Researcher: A phenylalanine stands out in the loop near the end of our target, a SnoaL-like polyketide cyclase from Actinomycetes. The binder is a 63-residue minibinder.

The target sequence is: MQTERNKLLYRRWIEEMWHADPANMDQLAAELAAPGFVAHWPDREARGPEALAEMVRRGVSMFTDVKVAVEVGPLADGDLVSGRWVFRGSYNGELPGAPVAAGTEVVFAGIDVMRCADGKFVEYWVSSDGLEFMKQLGFTPKP

The starting binder is: SKALQKALEDAVRIFYTDPALGPNNSEEEVEEVVENVRQLKTESEIRKLLEVLYSIHGVDRPQ

Modelled complex:
């Protein structure tokens, strides 16, 4: 059924694409997202499947051993699918001025929504726990 | 660049004081975080963290 196919597509986004070899990310993005795909980032819109690949490349760039998992959902209704995900990664130390050392685990969560058509993503929204991300990297007031 | 560093510090102030984005930190707490980000010395470091604040966490880009 459409909603079950949309849930499977969402799981590929979270569980397959976020764990893919960087060389394969453009191909996976094109398999998951339609050419007319629109990502509504908090600050701008990005278009095309490359928006997904760019998000993943940016999201993993400061980390090793990245794991992203669906914590709640996916939930689907009509052409929409949504889930609560958790990101876990080992900080790679690439910001020498940052307060934490390489190897520090960073864990944070978010919720996203995908609109689907014809077995592909056509639209995307996300909200992430940016405060927790910054705290895990040590950019936080003293307790 | 000085412009990039100012943009990062401004973005941190917005992020840590906007209740829609994060906890409502005091001015003293925010200044502690600003001092931490001043330790980033390269443009690469500054751009990377700044993009996280804009693109993932929703701080408005200056225009």
């Amino acid at each position: 059924m459409q909603t079950e196919r949309n849930k499977l597509l969402y799981r590929r986004w979270i569980e397959e694409m976020w764990h893919a070899d960087p060389a394969n990310m453009d191909q996976l993005a094109a398999e998951l997202a339609a050419p007319g795909f629109v990502a509504h980032w908090p600050d701008r819109e990005a278009r095309g499947p490359e928006a997904l690949a760019e998000m993943v490349r940016r999201g993993v760039s400061m980390f090793t051993d990245v794991k992203v998992a669906v914590e709640v959902g996916p939930l689907a209704d009509g052409d929409l699918v949504s889930g609560r995900w958790v990101f876990r990664g080992s900080y790679n130390g690439e910001l020498p001025g940052a307060p934490v050392a390489a190897g520090t685990e960073v864990v944070f969560a978010g919720i996203d929504v995908m609109r689907c058509a014809d077995g592909k993503f056509v639209e995307y929204w996300v909200s992430s726990d940016g405060l927790e991300f910054m705290k895990q990297l040590g950019f936080t007031p003293k307790p | 660049s000085k412009a990039l560093q100012k943009a990062l510090e401004d973005a941190v102030r917005i992020f840590y004081t906007d209740p829609a984005l994060g906890p409502n930190n005091s001015e003293e707490e925010v200044e502690e975080v600003v001092e931490n980000v001043r330790q980033l010395k390269t443009e690469s470091e500054i751009r990377k963290l700044l993009e996280v604040l804009y693109s993932i966490h929703g701080v408005d880009r200056p225009q």

How should I read the comparisons?

Modeller: All structures and binding effects here are model predictions, so experiments might show something different. Every change is in the binder, and each mutant is compared with the reference, meaning the best design so far. Initially that is the starting binder, which has no reliable placement on the target.

Researcher: What does Asn25Ser+Ser55Lys do?

Modeller: It is predicted to weaken binding, so the starting binder remains the reference. The changes shorten a polar side chain in a binder loop and add a long, positively charged one to helix 3. Neither design docks convincingly, which leaves no contacts to explain the difference.

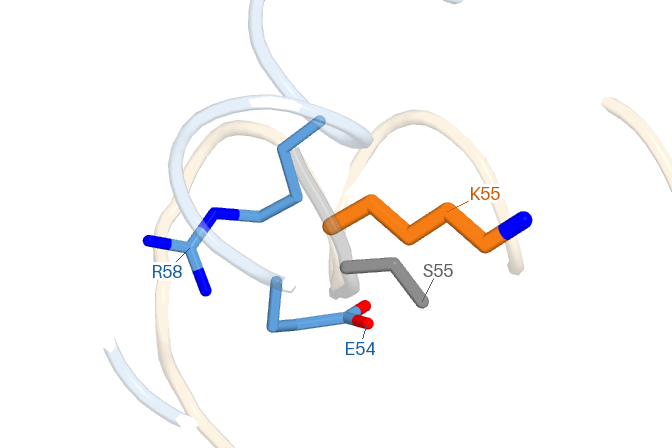
Ser55Lys is overlaid near target Glu54 and Arg58, with the old side chain gray, the new one orange and target residues blue. Only one of the repeated predictions is pictured each time, with dashes for its possible hydrogen bonds; the discussion ignores those that don't recur across predictions.

Researcher: And Gln39Thr+His57Leu?

Modeller: Predicted binding is about the same, and neither change is kept. This mutant does have a placement to inspect. Thr39, in helix 2, hydrogen bonds to the backbone of target Gly97, while Leu57, in helix 3, rests against target Ser128 and Gly130. Plausible contacts alone evidently do not make a better design.

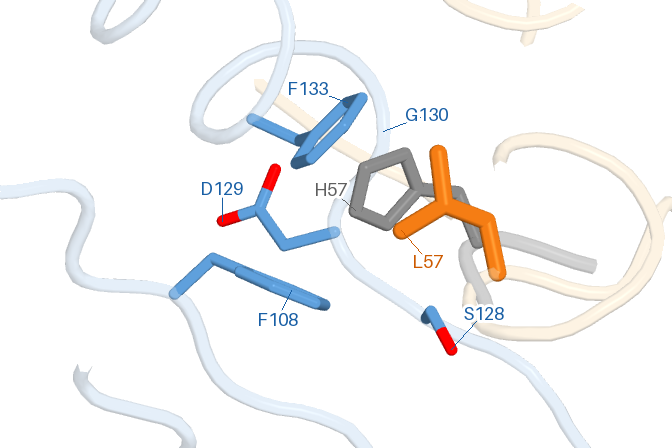
His57Leu is overlaid beside target Phe108, Ser128, Gly130 and Phe133.

Researcher: What happens with Val52Tyr?

Modeller: This change is predicted to strengthen binding greatly, and the mutant becomes the reference. With valine at this helix 3 position, the binder had no settled pose. The tyrosine lies against target Gly59, Met62, Phe63 and Phe133, and hydrogen bonds to the backbone of Gly59. The likely reason is that its ring reaches into a hydrophobic pocket that valine is too short to fill, while its hydroxyl finds a polar partner. As the only change, it earns the credit.

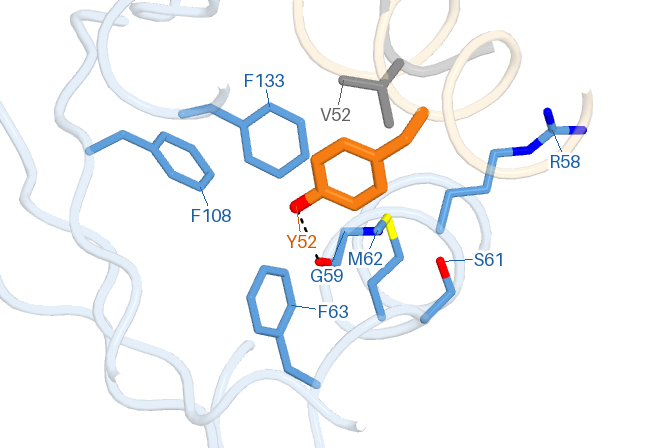
Val52Tyr is shown among target Gly59, Met62, Phe63 and Phe133.

Researcher: Along the same helix, how does Ser55Asp+His57Leu fare?

Modeller: It is predicted to weaken binding sharply, and is dropped. In the reference, Ser55 only grazes target Met55 and Arg58. His57 does much more, contacting target Phe108, Gly130 and Phe133 and hydrogen bonding to Ser128 and the Gly130 backbone. The mutant has no dependable pose. Leucine's side chain cannot make those hydrogen bonds, so it is the natural suspect, but the new charge at position 55 may contribute.

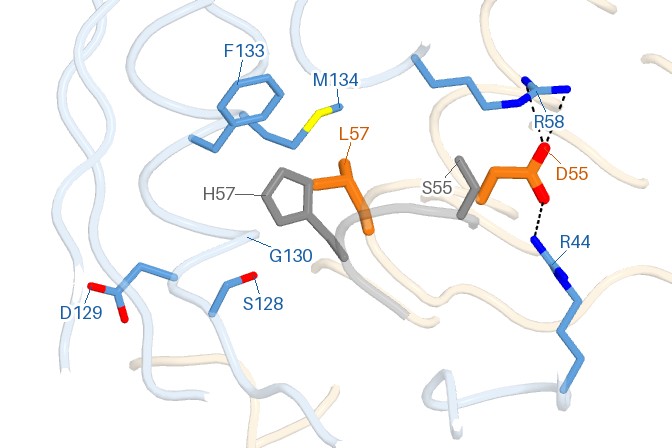
Ser55Asp+His57Leu appears with target Arg44, Arg58, Ser128, Gly130 and Phe133.

Researcher: What about Asn36Tyr?

Modeller: Binding is predicted to weaken greatly, so Asn36 stays. This helix 2 residue sits against target Phe139, the loop phenylalanine you mentioned, and with tyrosine the binder can no longer be placed reliably. Pairing two aromatic rings may sound attractive, but there may be too little room here for the larger side chain.

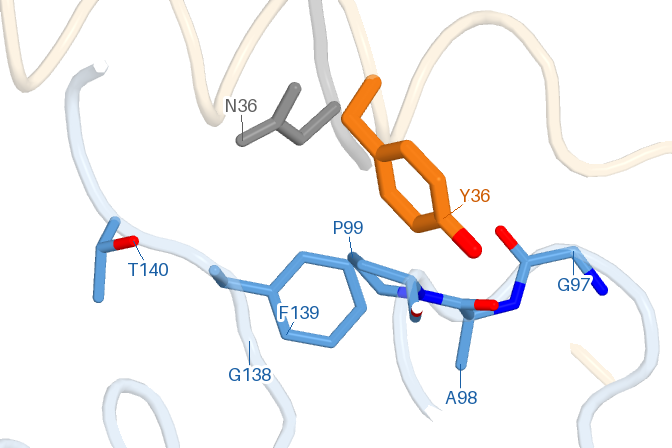
Asn36Tyr is superimposed near target Gly97, Pro99, Phe139 and Thr140.

Researcher: How does Leu49Ile+Tyr52Val compare?

Modeller: The pair is predicted to weaken binding severely, and the reference stands. Leu49, in helix 3, nestles among target Leu95, Phe133, Met134 and Phe139, while Tyr52 occupies its neighbouring pocket. The mutant loses any clear placement. Returning to valine undoes the earlier gain and could account for the whole result, so we cannot tell whether isoleucine, which branches closer to the backbone, is tolerated at position 49.

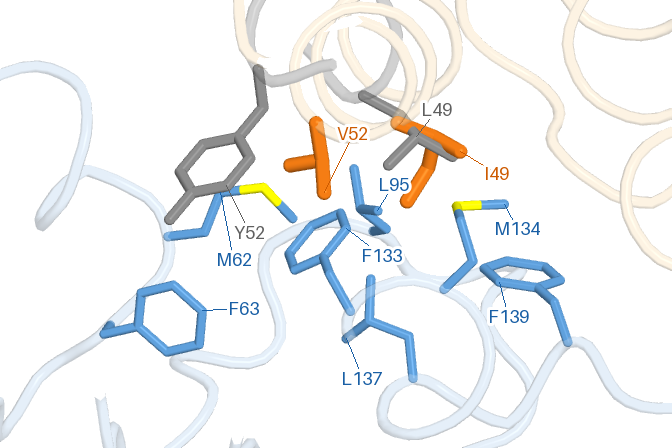
Leu49Ile+Tyr52Val is superimposed among target Met62, Phe63, Leu95, Phe133, Met134 and Phe139.

Researcher: And Leu40Asn?

Modeller: That is predicted to weaken binding by a wide margin, so the leucine is retained. From a binder loop, Leu40 touches target Gly97 and Phe139, whereas the asparagine mutant has no trustworthy pose. The two side chains are similar in size, which suggests that the trouble is putting a polar amide where a nonpolar surface fits.

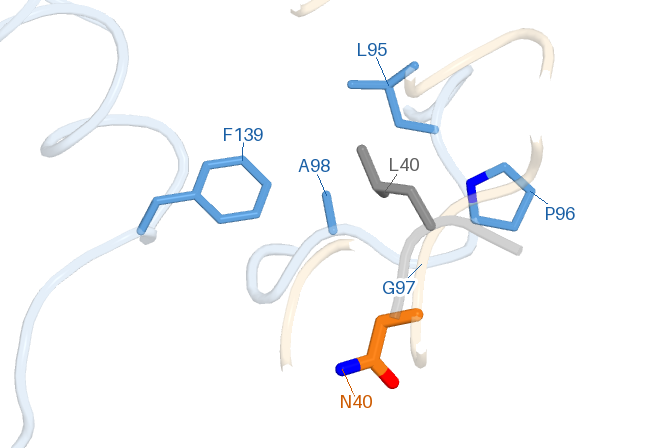
Leu40Asn is overlaid beside target Leu95, Gly97, Ala98 and Phe139.

Researcher: What comes of Phe15Trp+Tyr52Ser?

Modeller: Together they are predicted to weaken binding greatly, and both are discarded. Phe15, in helix 1, lies against target Gly130, Leu131 and Met134. Tryptophan adds bulk there, serine removes the ring from position 52, and the docking becomes uncertain. That fits a need for a large side chain at 52, although the tryptophan's effect cannot be separated out.

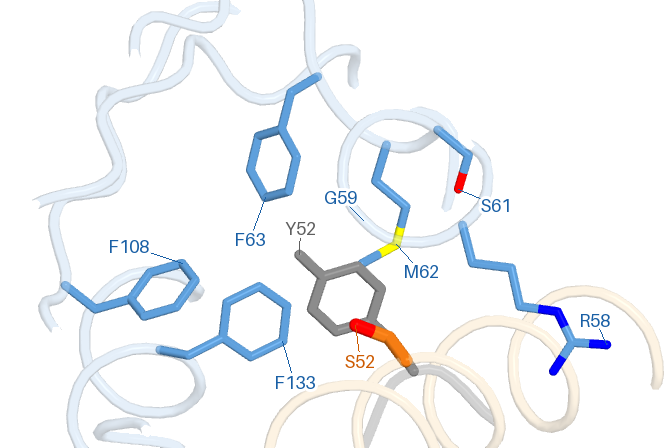
Tyr52Ser is shown with target Gly59, Met62, Phe63 and Phe133.

Researcher: What is the effect of Gly58Trp?

Modeller: It is predicted to weaken binding substantially, so glycine stays. Gly58 sits in the loop after helix 3 and just brushes target Pro42, and the mutant has no well-defined pose. So slight a contact does not explain the loss. Tryptophan may not fit, or the loop may need a backbone shape that glycine adopts more easily.

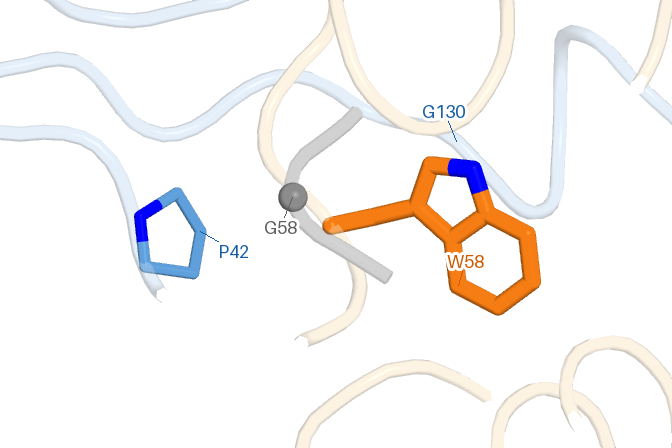
Gly58Trp is drawn near target Pro42 and Gly130.

Researcher: How about Glu29Arg+Glu32Lys?

Modeller: Reversing both charges is predicted to weaken binding markedly, and the reference is unchanged. In helix 2, Glu29 leans on target Pro141, and Glu32 hydrogen bonds to the backbone of target Lys142. No reliable placement survives the changes. Positive side chains may be unwelcome near that lysine, but neither change is tested alone.

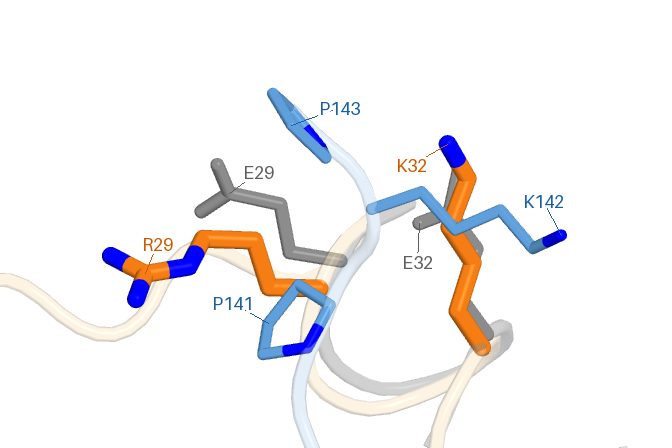
Glu29Arg+Glu32Lys is superimposed beside target Pro141, Lys142 and Pro143.

Researcher: What does Phe15Leu+Asp60Pro give?

Modeller: This mutant is predicted to strengthen binding and becomes the reference. Leu15 still meets target Gly130 and Leu131, though it gives up Met134. In the binder's tail loop, Asp60 had no steady partner, whereas Pro60 rests on target Asp43. Binder Arg61 trades its salt bridge with Asp43 for a hydrogen bond from its own backbone. Binder Glu32 also gains contact with target Pro141, and binder Glu51 with target Arg58. Proline may help by stiffening the loop and removing a negative charge near Asp43, but the credit belongs to the pair.

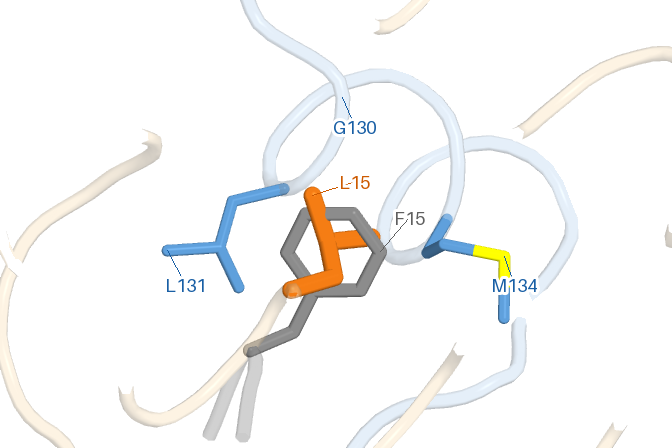
Phe15Leu is shown against target Gly130, Leu131 and Met134.

Researcher: And Tyr16Leu+Arg61Tyr?

Modeller: Binding is predicted to weaken, so neither is carried forward. Tyr16, in helix 1, contacts target Leu131 and Met134 and hydrogen bonds to the backbone of Phe139, while leucine only skims Leu131. At position 61, tyrosine keeps the backbone hydrogen bond to target Asp43 and removes a positive charge close to target Arg44. Elsewhere, binder Tyr54 gains hydrogen bonds to Arg44, and binder Asn36 switches its hydrogen bond from the backbone of target Thr140 to that of Phe139. Binder Glu29 and Val33 both lose target Pro141. My inference is that losing Tyr16 loosens the hold on the target's terminal loop, outweighing any relief from charge repulsion.

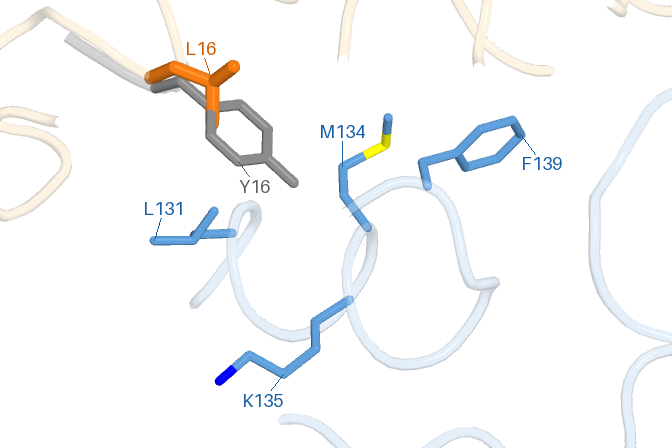
Tyr16Leu appears beside target Leu131, Met134, Lys135 and Phe139.

Researcher: How does Asn25Tyr+Glu45Ala fare?

Modeller: The combination is predicted to strengthen binding, and both changes enter the reference. Asn25 hardly reached target Leu131, but Tyr25 lies against both Leu131 and Pro141. In helix 3, Ala45 keeps the contact with target Leu95, giving up glutamate's contact with Pro96 and its hydrogen bond to the Gly97 backbone.

The nearby contacts rearrange. Binder Leu40 moves from target Gly97 and Phe139 to Leu95 and Ala98, binder Lys41 gains a backbone-to-backbone hydrogen bond with target Pro96, and binder Asn36 loses its bond to the target Thr140 backbone. The ring may cover more nonpolar surface, and alanine may let the loops settle together, but their shares are unknown.

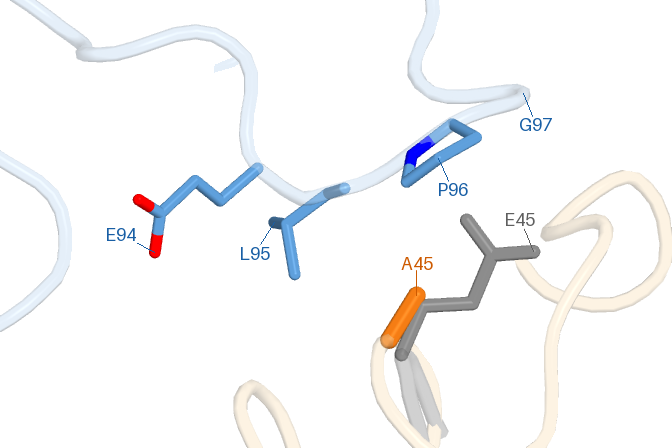
Glu45Ala is drawn with target Glu94, Leu95, Pro96 and Gly97.

Researcher: What happens with Glu51Gln+His57Tyr?

Modeller: It is predicted to weaken binding greatly, and is set aside. Glu51 rested against target Arg58, which glutamine scarcely reaches. Tyr57 touches target Ser128 and Gly130, but lacks histidine's hydrogen bond to Ser128 and its contacts with Phe108 and Phe133. Binder Tyr52 suffers too, losing target Arg58, Phe63 and the hydrogen bond to Gly59. The larger ring at 57 may push helix 3 out of position. Histidine is only ever replaced alongside another change, however, so its importance remains an inference.

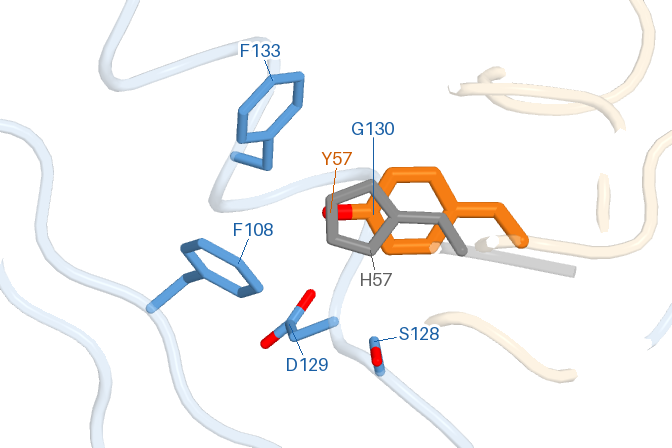
His57Tyr is shown among target Phe108, Ser128, Gly130 and Phe133.

Researcher: What about Pro23Leu?

Modeller: Predicted binding is essentially unchanged, and proline stays. Either residue contacts target Leu131 from this binder loop, so leucine seems to offer nothing that proline's nonpolar ring does not already supply.

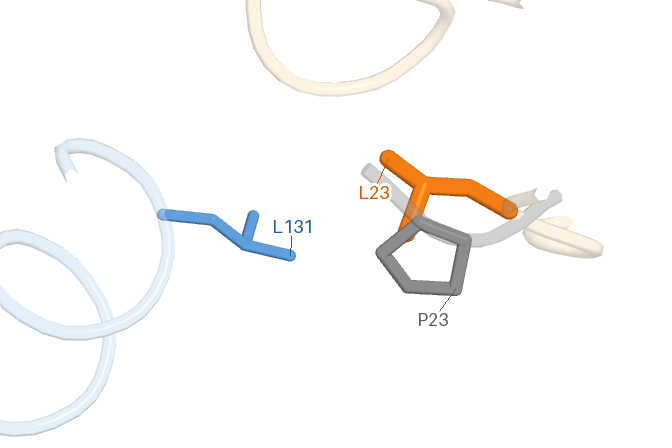
Pro23Leu is drawn next to target Leu131.

Researcher: And Glu32Tyr?

Modeller: It leaves predicted binding about level, so the reference keeps glutamate. Both side chains lie against target Pro141 and Lys142. Tyrosine loses the hydrogen bond to the Lys142 backbone, while binder Tyr16 gains contact with Pro141, and these may offset each other. Neither that bond nor a negative charge at 32 appears essential. The earlier double reversal therefore more likely suffered from added positive charge or from the change at position 29.

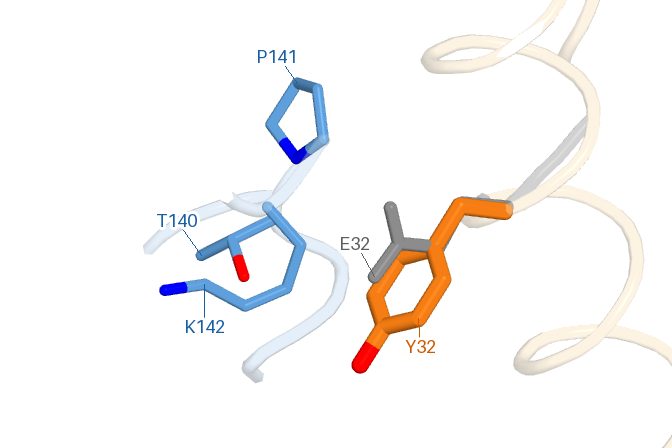
Glu32Tyr appears with target Thr140, Pro141 and Lys142.

Researcher: What does Leu53Phe do?

Modeller: This change is predicted to weaken binding sharply, and is not kept. Leu53, in helix 3, fits against target Phe133 and Met134, while phenylalanine retains only Met134. The losses spread: binder Leu15, Tyr16 and Leu49 lose target Gly130, Met134 and Leu95, respectively. Binder Asn36 newly touches target Pro99, and binder Ser55 hydrogen bonds to target Arg44, but these do not compensate. The ring is probably too bulky and shifts the surrounding interface.

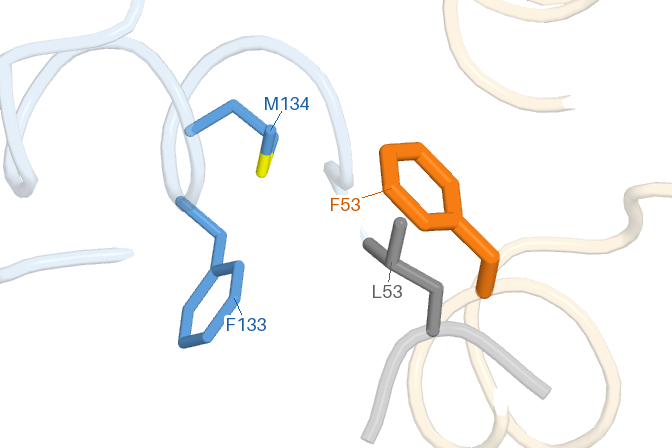
Leu53Phe is shown against target Phe133 and Met134.

Researcher: Which design is best overall?

Modeller: It is the reference carrying Phe15Leu+Asn25Tyr+Glu45Ala+Val52Tyr+Asp60Pro. It is predicted to bind far more strongly than the starting binder, and its interface is modelled with confidence.

Its sequence is: SKALQKALEDAVRILYTDPALGPNYSEEEVEEVVENVRQLKTESAIRKLLEYLYSIHGVPRPQ

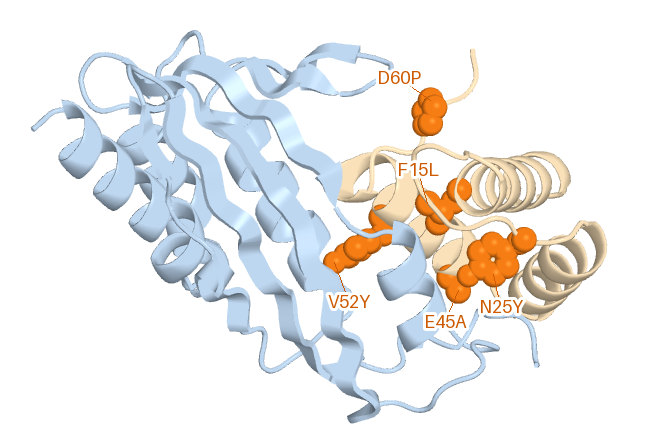
The whole final complex shows the target in pale blue and the binder in pale orange, with side chains that differ from the start as orange spheres.

Researcher: So what does this target want from a binder?

Modeller: The predictions favor an interface built around binder helix 3. The clearest preference is tyrosine at 52, reaching target Met62, Phe63 and Phe133 and hydrogen bonding to the Gly59 backbone. Leucines at 49 and 53 cover target Phe133 and Met134, and histidine appears to suit 57, where it combines ring packing with a hydrogen bond to target Ser128.

Around that core, they favor a nonpolar residue at binder position 40, a compact one such as asparagine at 36 against target Phe139, and probably tyrosine at 16 to reach that residue's backbone. Binder Leu15 with Pro60, and Tyr25 with Ala45, are supported as pairs. Position 23 tolerates leucine, and 32 tolerates tyrosine.

They argue against small side chains at 52, a polar one at 40, positive charges at 29 and 32 together, and bulky aromatics at 36, 53 or 58. An added ring seems to pay only where the target has room to receive it.